The target was the LeuA allosteric (dimerisation) domain-containing protein, annotated as 2-isopropylmalate synthase, from an Actinomycetota bacterium.

Target sequence: MDNLVESQSVTKIENTIGEIDGIEAARIVANGDGIEEIHILSAPYKDVKRLGRDVESALIAKHGLAVDYRKISIAQVSAPQQPSANPSRLKLKSVSIETSGLSCRIGINLSYKEKDFEGVAQGASSSSGKKRLVAEATLKAIEKASSDTNFSLEGLETVSLGSRQGVCVCVNVLNDGIENCFTGSAIKNEGSENEAIVKAILAAVNRRFSLL

Starting minibinder sequence: GRRVRRDEMLVIEIPPDGDRTANLYIRADRSVASLRRFFDLVADRYGDPDDLAYREATFAAAEAEFRRLRQ

Here is the predicted structure of the unmutated complex.
Amino acid sequence: MDNLVESQSVTKIENTIGEIDGIEAARIVANGDGIEEIHILSAPYKDVKRLGRDVESALIAKHGLAVDYRKISIAQVSAPQQPSANPSRLKLKSVSIETSGLSCRIGINLSYKEKDFEGVAQGASSSSGKKRLVAEATLKAIEKASSDTNFSLEGLETVSLGSRQGVCVCVNVLNDGIENCFTGSAIKNEGSENEAIVKAILAAVNRRFSLL
Amino acid sequence: GRRVRRDEMLVIEIPPDGDRTANLYIRADRSVASLRRFFDLVADRYGDPDDLAYREATFAAAEAEFRRLRQ
């Protein structure tokens, strides 16, 4: 009986915490003796230590509760961003292009966990065909570095953002009969569209690659 | 390795949906059950509700890192 009343009070406290600027969600773990834990999901860019103090202050002001800040756990979620610098990431090692008449052969060499993986694609040497071959060769190298996972290009677009140009891709990842599409992007450094294509694909894949 | 004190704050990085990263700030003296509930708060909001296998693999990785950091 007391737990039902305390459960309703817990929900009111959770709602109060959730109204604090920068807090997206809060959950309280309580038992018969009171609050054991407060779990908080915070917007990015809030200082974790300051947010803990803000929660303490709000609980005192609105509910008369003095809760030890050590019971507060805070999580922060970033906007989609650059691949991690974790050493378990696919890294571009080299790009090779061999042109013979109207055809070209593209080789992409990637490194993963201190091993090298090469993907090769051949086809027409048109400018649009070359972009597709770069993406294809990259995905073949990625497949060699993975187990029982297929990768395919859903889309590739060049974009202009002010005075800068970049590449955006969507990559389908098929693993265990489950297909997901991931996006990635990269800015073109002076004249290096092929490298930007590779880096955009790696950005899309590296977010979850170590988990496959 | 470095010893972790009971009152030390650990930071565990998880990718709830593959496009984002989340940093979980949790004290070293918390239980794995506490880590699970805390993880679920993040995954409930930012995880893919249709990809339970990914969610469980992500938690398993988070639990392994939590245990490693506490040693």

All structures were computed, and every binding outcome was inferred from them rather than measured.

The first design introduced A22L on the binder's second strand, where alanine lay against target Val77. Applied to the reference (the best design so far, here the starting one), it was predicted to strongly disfavor binding. Leucine only grazed target Ala75, Gln76 and Val77, suggesting that a larger side chain could not settle there.

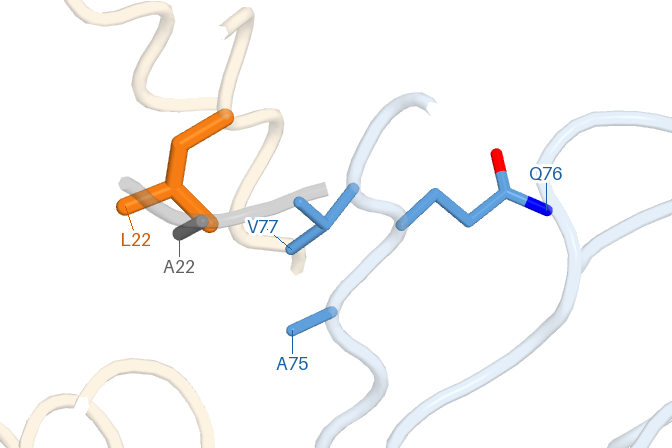
Close-up of A22L with target Ala75, Gln76 and Val77, showing the old side chain in gray, the new one in orange and target residues in blue. In every panel, a dashed line is a polar contact in that particular model; only those that persist from model to model count as bonds in the text.

R37K replaced an arginine in the binder's first helix that contacted target Val29 and formed a salt bridge with Glu37. It rendered the modelled binder no more or less sticky. Lysine lost the bridge, but in a shifted pose binder Arg30 paired with target Glu37, possibly compensating.

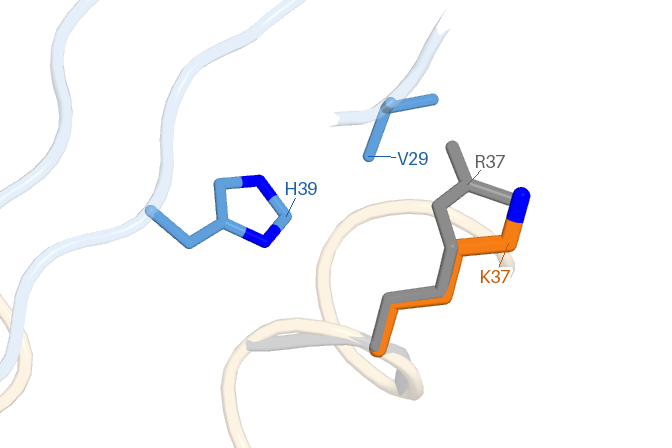
R37K with target Val29 and His39, the old binder overlaid on the new pose.

The next design combined G18V, L24V, Y46F and D51Y. Gly18 had skimmed target Arg207, Leu24 had rested on Ala75, Tyr46 had hydrogen-bonded to Glu24 and touched Leu41 and Val77, and Asp51 had paired with Arg208. The effect on predicted binding was severely detrimental. No reliable binding mode emerged, and no single mutation could be blamed.

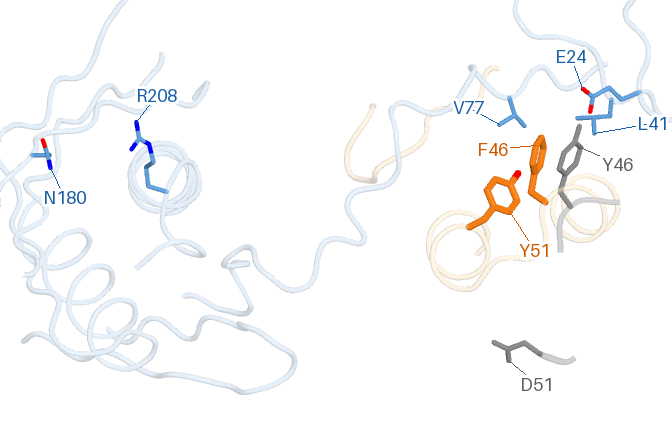
Y46F and D51Y with target Glu24, Leu41, Val77, Asn180 and Arg208.

G18E, V42N and R45K altered the same loop glycine, a helical valine near target Leu41, Ala75 and Val77, and an arginine bridged to target Glu24. Predicted engagement of the target waned sharply. The binder could not be placed with confidence; a polar asparagine beside hydrophobic residues was one possible cause.

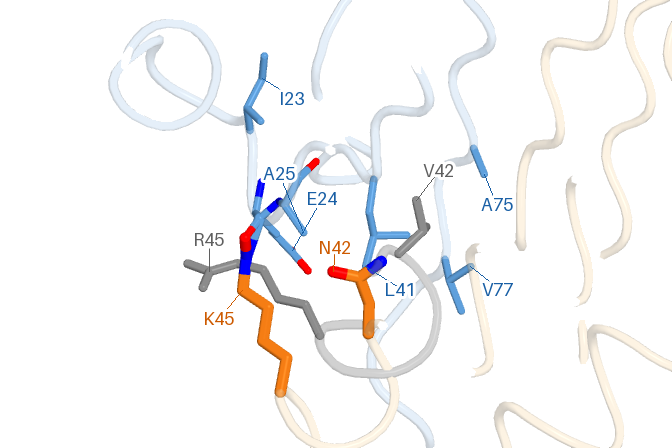
R45K and V42N with target Ile23, Glu24, Ala25, Leu41, Ala75 and Val77.

G18E was then tested alone, replacing the glycine near target Arg207. It left computed binding essentially as it was. Glutamate made no lasting contact, and binder Asp51 and Tyr54 left target Arg208 without evident cost. The preceding loss therefore probably required V42N, R45K or both.

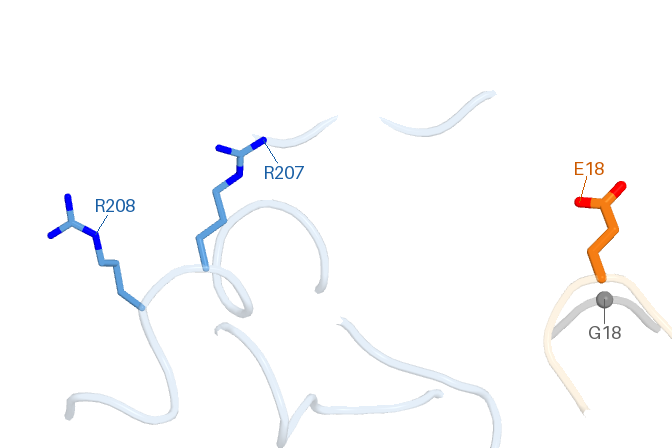
G18E with target Arg207 and Arg208.

F38L changed a first-helix residue seated on target His39, Ser73, Ile74 and Ala75. The variant was predicted to bind more tightly and became the reference. Leucine kept all four partners while the pose shifted, adding a hydrogen bond from binder Thr21 to target Ser78. The smaller side chain may have let the helix fit the target's strands better.

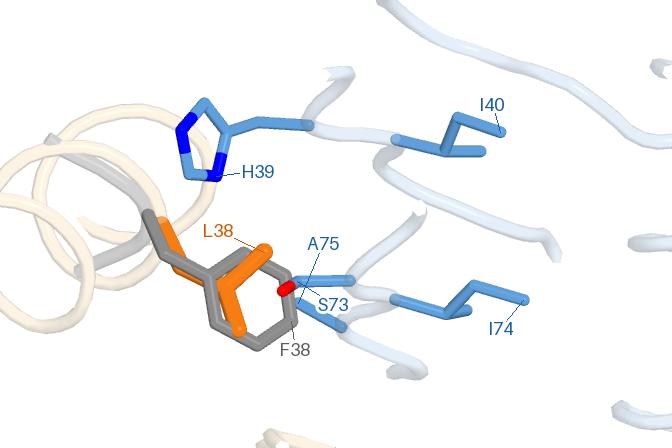
F38L with target His39, Ile40, Ser73, Ile74 and Ala75, the old binder overlaid on the new pose.

L41F enlarged a binder residue lying on target Arg27, His39, Ile40 and Leu41. Applied to the new reference, it was binding-neutral in the prediction. The ring also reached target Ala25 and Ala26, but neighboring binder Arg37 and Tyr46 lost some packing, perhaps cancelling the gain.

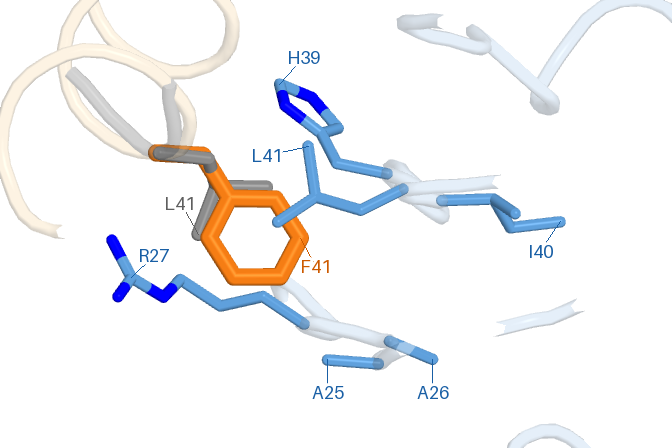
L41F with target Ala25, Ala26, Arg27 and His39 to Leu41, the old binder overlaid on the new pose.

R45Y removed the arginine that paired with target Glu24 and touched Leu41. The modelled binder was about as sticky as before. Tyrosine lay on target Ala25 and Leu41, and binder Asp44 paired with target Arg27, so the original bridge appeared replaceable.

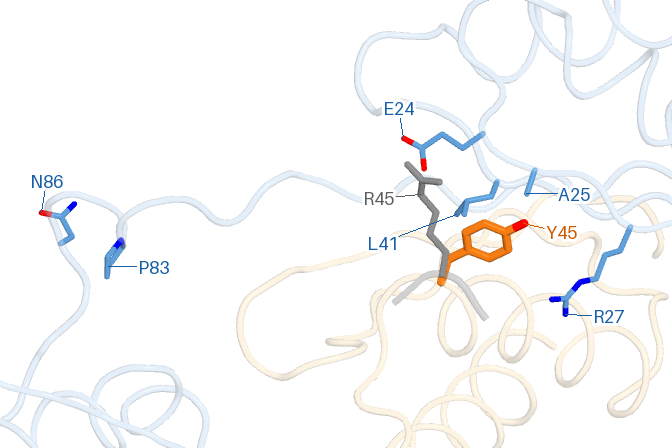
R45Y with target Glu24, Ala25, Arg27, Leu41, Pro83 and Asn86.

D19F, R20K, L24Y and R27K were introduced together. In the reference, these binder positions contacted target Arg89, Val77 and Pro87, Ala75, and Arg70, respectively. The predicted effect on binding was detrimental. Position 19 lost its salt bridge, Lys20 kept only target Val77, and binder Thr21 and Ala22 lost contacts, suggesting a loosened end of the strand.

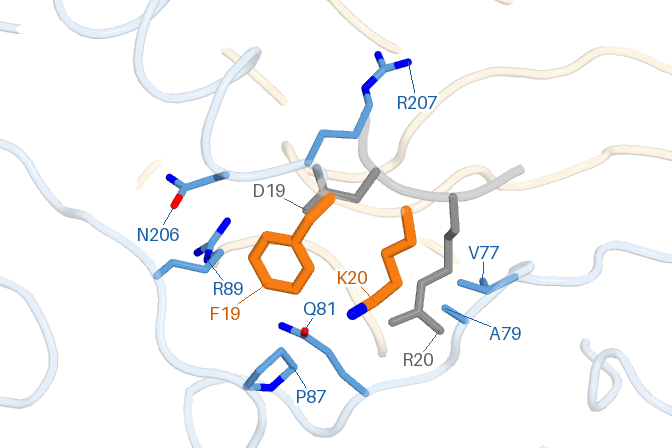
D19F and R20K with nearby target residues, including Val77, Gln81, Pro87 and Arg89.

Another design carried D19N, L24I, Y25I and D48A. Asp19 had paired with target Arg89, Leu24 had touched Ala75, and Tyr25 had covered Val48 and Ile74; Asp48 had no stable partner. Computed engagement waned markedly. The position 19 bridge vanished, Ile24 made only marginal contact, and Ile25 kept its backbone hydrogen bond to target Ile74 but no longer packed there. Poorer strand packing plausibly contributed.

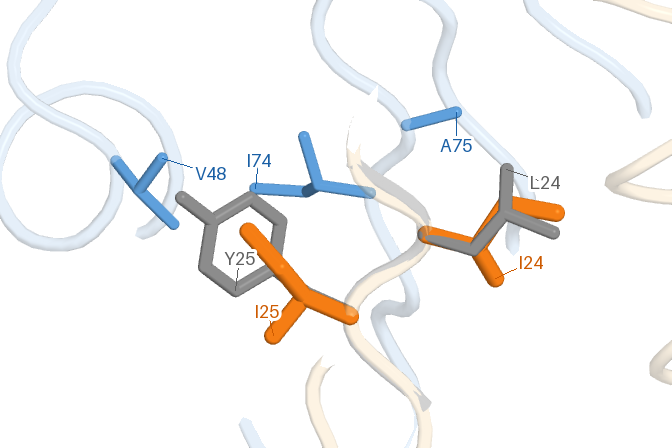
Y25I and L24I with target Val48, Ile74 and Ala75, the old binder overlaid on the new pose.

L41W returned to the binder leucine over target Arg27 and His39 to Leu41. It left predicted binding largely unchanged. Tryptophan, like phenylalanine, extended to target Ala25 and Ala26 while contacts elsewhere rearranged. This site apparently accommodated bulk without rewarding it.

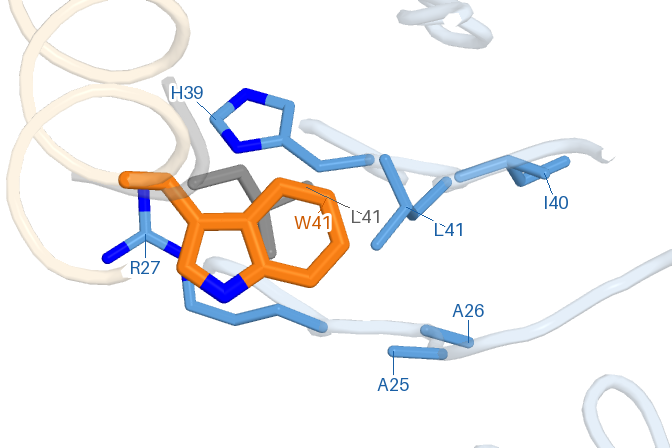
L41W with target Ala25, Ala26, Arg27, His39, Ile40 and Leu41.

A22V, I26V and R30L altered the alanine on target Val77, a strand isoleucine skimming Ser73, and a loop arginine loosely adjoining Glu37 and Arg70, among others. The variant was expected to bind more loosely. All three new side chains made only glancing contact, and binder Thr21 lost a hydrogen bond to target Ser78. As with A22L, enlarging position 22 may have disturbed the fit.

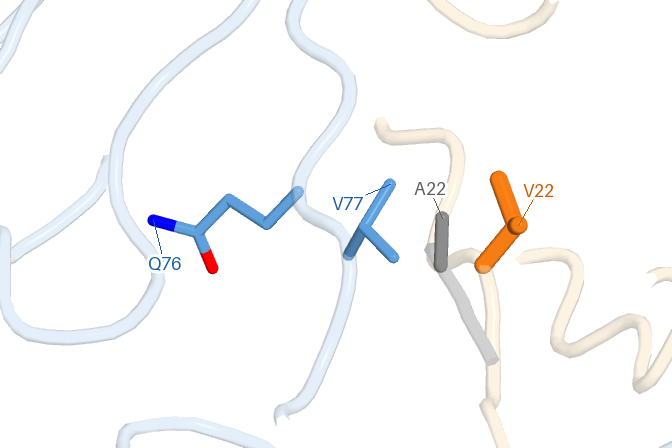
A22V with target Gln76 and Val77, the old binder overlaid on the new pose.

D29S, R30Q and S34E changed an uninvolved aspartate, the same loop arginine, and a helical serine hydrogen-bonded to target Glu37. Together they were predicted to favor binding, and this design became the reference. The pose shifted, Glu34 packed against target Glu37 and His39, and binder Tyr25 and Arg27 gained target Gln76 and Tyr69, respectively. Added packing may have outweighed repulsion between the glutamates, although no mutation was isolated.

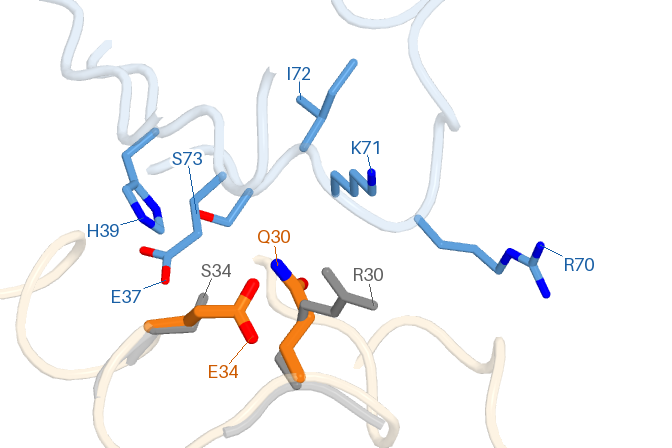
S34E and R30Q with target Glu37, His39 and Arg70 to Ser73, the old binder overlaid on the new pose.

D19T, A22Y, L38Y and V42M followed. Ala22 had rested on target Val77 and Leu38 on Ser73 to Ala75, whereas Asp19 and Val42 made only light contacts. The mutations rendered the modelled binder far less sticky. No dependable pose was found, consistent with crowding by tyrosines at two positions where smaller residues had fared better.

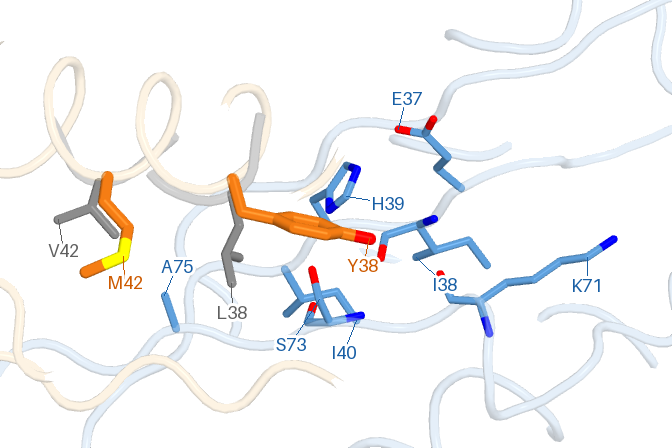
L38Y and V42M with target residues including His39, Ser73 and Ala75, the variant overlaid on the earlier design's pose.

The next design comprised R20P, N23K, E34K and R45L. Arg20 had lain on target Val77 and Pro80, Asn23 had made a backbone hydrogen bond with Gln76, Glu34 had touched Glu37 and His39, and Arg45 had paired with Glu24. The effect on computed binding was unfavorable. Lys23 preserved the backbone bond, but Pro20 disengaged and Leu45 made little contact. Lys34 formed no salt bridge with target Glu37, so reversing the charge apparently did not offset these losses.

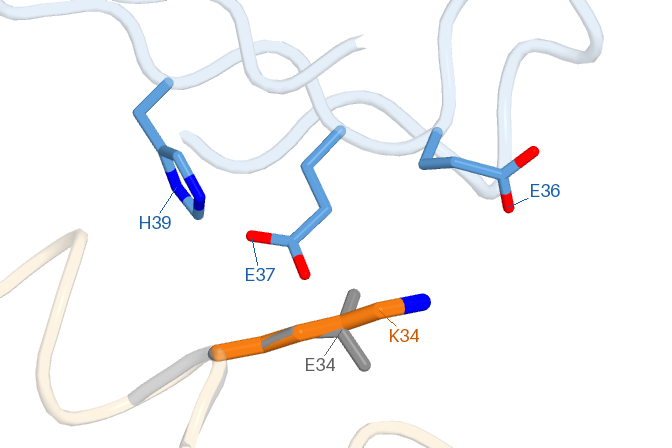
E34K with target Glu36, Glu37 and His39, the old binder overlaid on the new pose.

D7E, I26L, R27Y and R70Q were then combined. Binder Asp7 had brushed target Tyr69 and Arg70, Ile26 had skimmed Ser73, and Arg27 had packed on Tyr69 and Arg70; the binder's own Arg70 had no steady partner. Predicted engagement intensified, and the design became the reference. The longer Glu7 formed a salt bridge with target Arg70 and a backbone hydrogen bond with Tyr69, Leu26 settled on Ser73, and Tyr27 retained both contacts. Binder Arg6 also paired with target Glu56. An acid and a neutral ring plausibly suited target Arg70, though credit could not be divided.

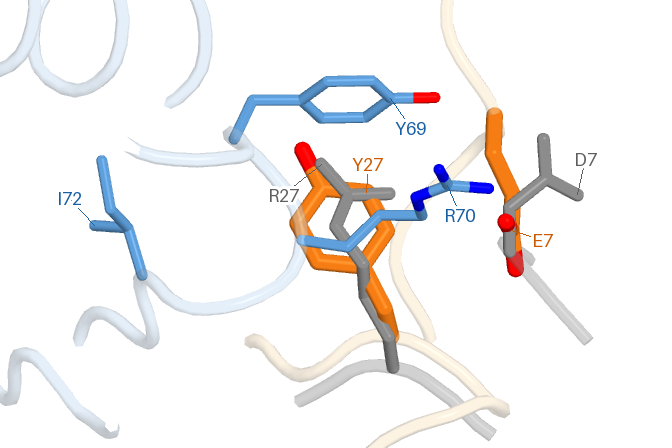
R27Y and D7E with target Tyr69, Arg70 and Ile72.

Y27R, Q30R, E34S and L38F restored four starting residues. Tyr27 had contacted target Tyr69 and Arg70, Gln30 had hydrogen-bonded to the Arg70 backbone, Glu34 had touched Glu37 and His39, and Leu38 had covered His39 and Ser73 to Ala75. The reversions greatly reduced predicted binding. Arg30 and Ser34 made hydrogen bonds and Phe38 kept its partners, but Arg27 barely reached the target and binder Arg6 lost its contacts. Extra positive charge near target Arg70 and renewed bulk at position 38 may both have contributed.

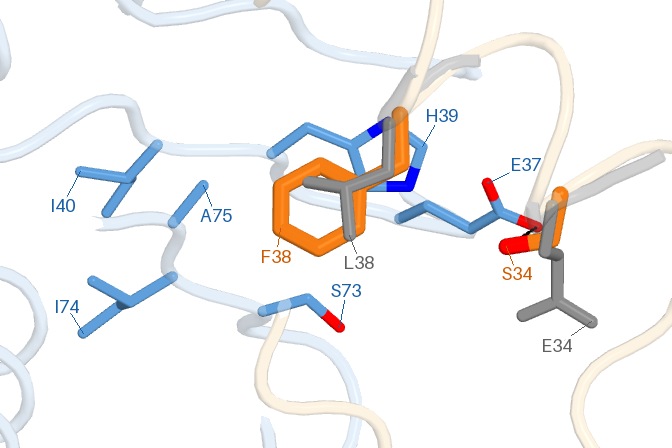
L38F and E34S with target Glu37, His39, Ile40 and Ser73 to Ala75, the old binder overlaid on the new pose.

E13P, A33E, Y54F and T58N changed four binder residues without stable target contacts. The variant was predicted to bind much like the reference, which was retained. The new residues likewise stayed off the interface, probably explaining the tolerance.

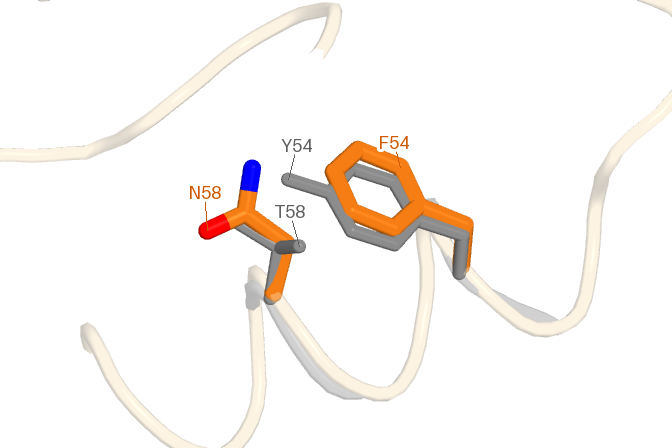
Y54F and T58N, with no target residue close enough to be drawn.

The best design carried D7E, I26L, R27Y, D29S, R30Q, S34E, F38L and R70Q. It had a confidently modelled interface and was predicted to bind far better than the starting design.

Final sequence: GRRVRREEMLVIEIPPDGDRTANLYLYASQSVAELRRLFDLVADRYGDPDDLAYREATFAAAEAEFRRLQQ

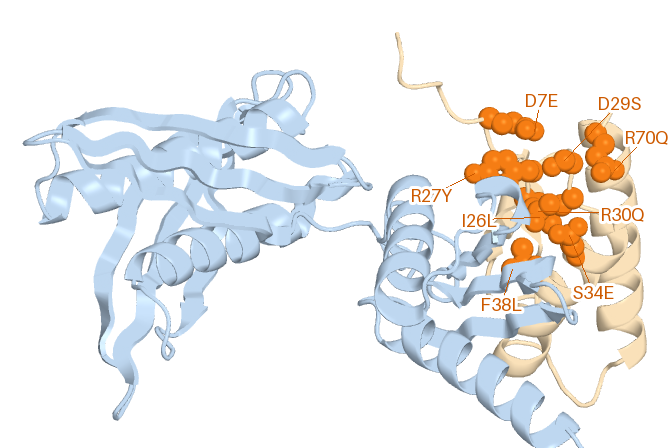
The final complex, with the target in pale blue, the binder in pale orange and side chains that differ from the start as orange spheres.

Overall, the predictions favored a binder strand paired through the backbones of Thr21, Asn23 and Tyr25 with target Ser78, Gln76 and Ile74. The best design kept a small alanine at 22, a tyrosine at 25 covering target Val48 and Ile74, and Arg20 against target Val77 and Pro80. On the binder's helix, leucine was preferred to phenylalanine at 38, position 41 accepted any of three large hydrophobic residues, and Tyr46 remained hydrogen-bonded to target Glu24. The salt bridges from binder Arg37 and Arg45 were individually replaceable.

Around target Tyr69 and Arg70, the favored combination was an acidic Glu7, an aromatic Tyr27 and a neutral Gln30, with Leu26 on target Ser73 and Glu34 against target His39; these were supported only as groups. The predictions argued against added bulk at binder positions 22 and 38 and, less directly, against replacing Arg20, Leu24, Tyr25 or Val42 or restoring arginines beside target Arg70.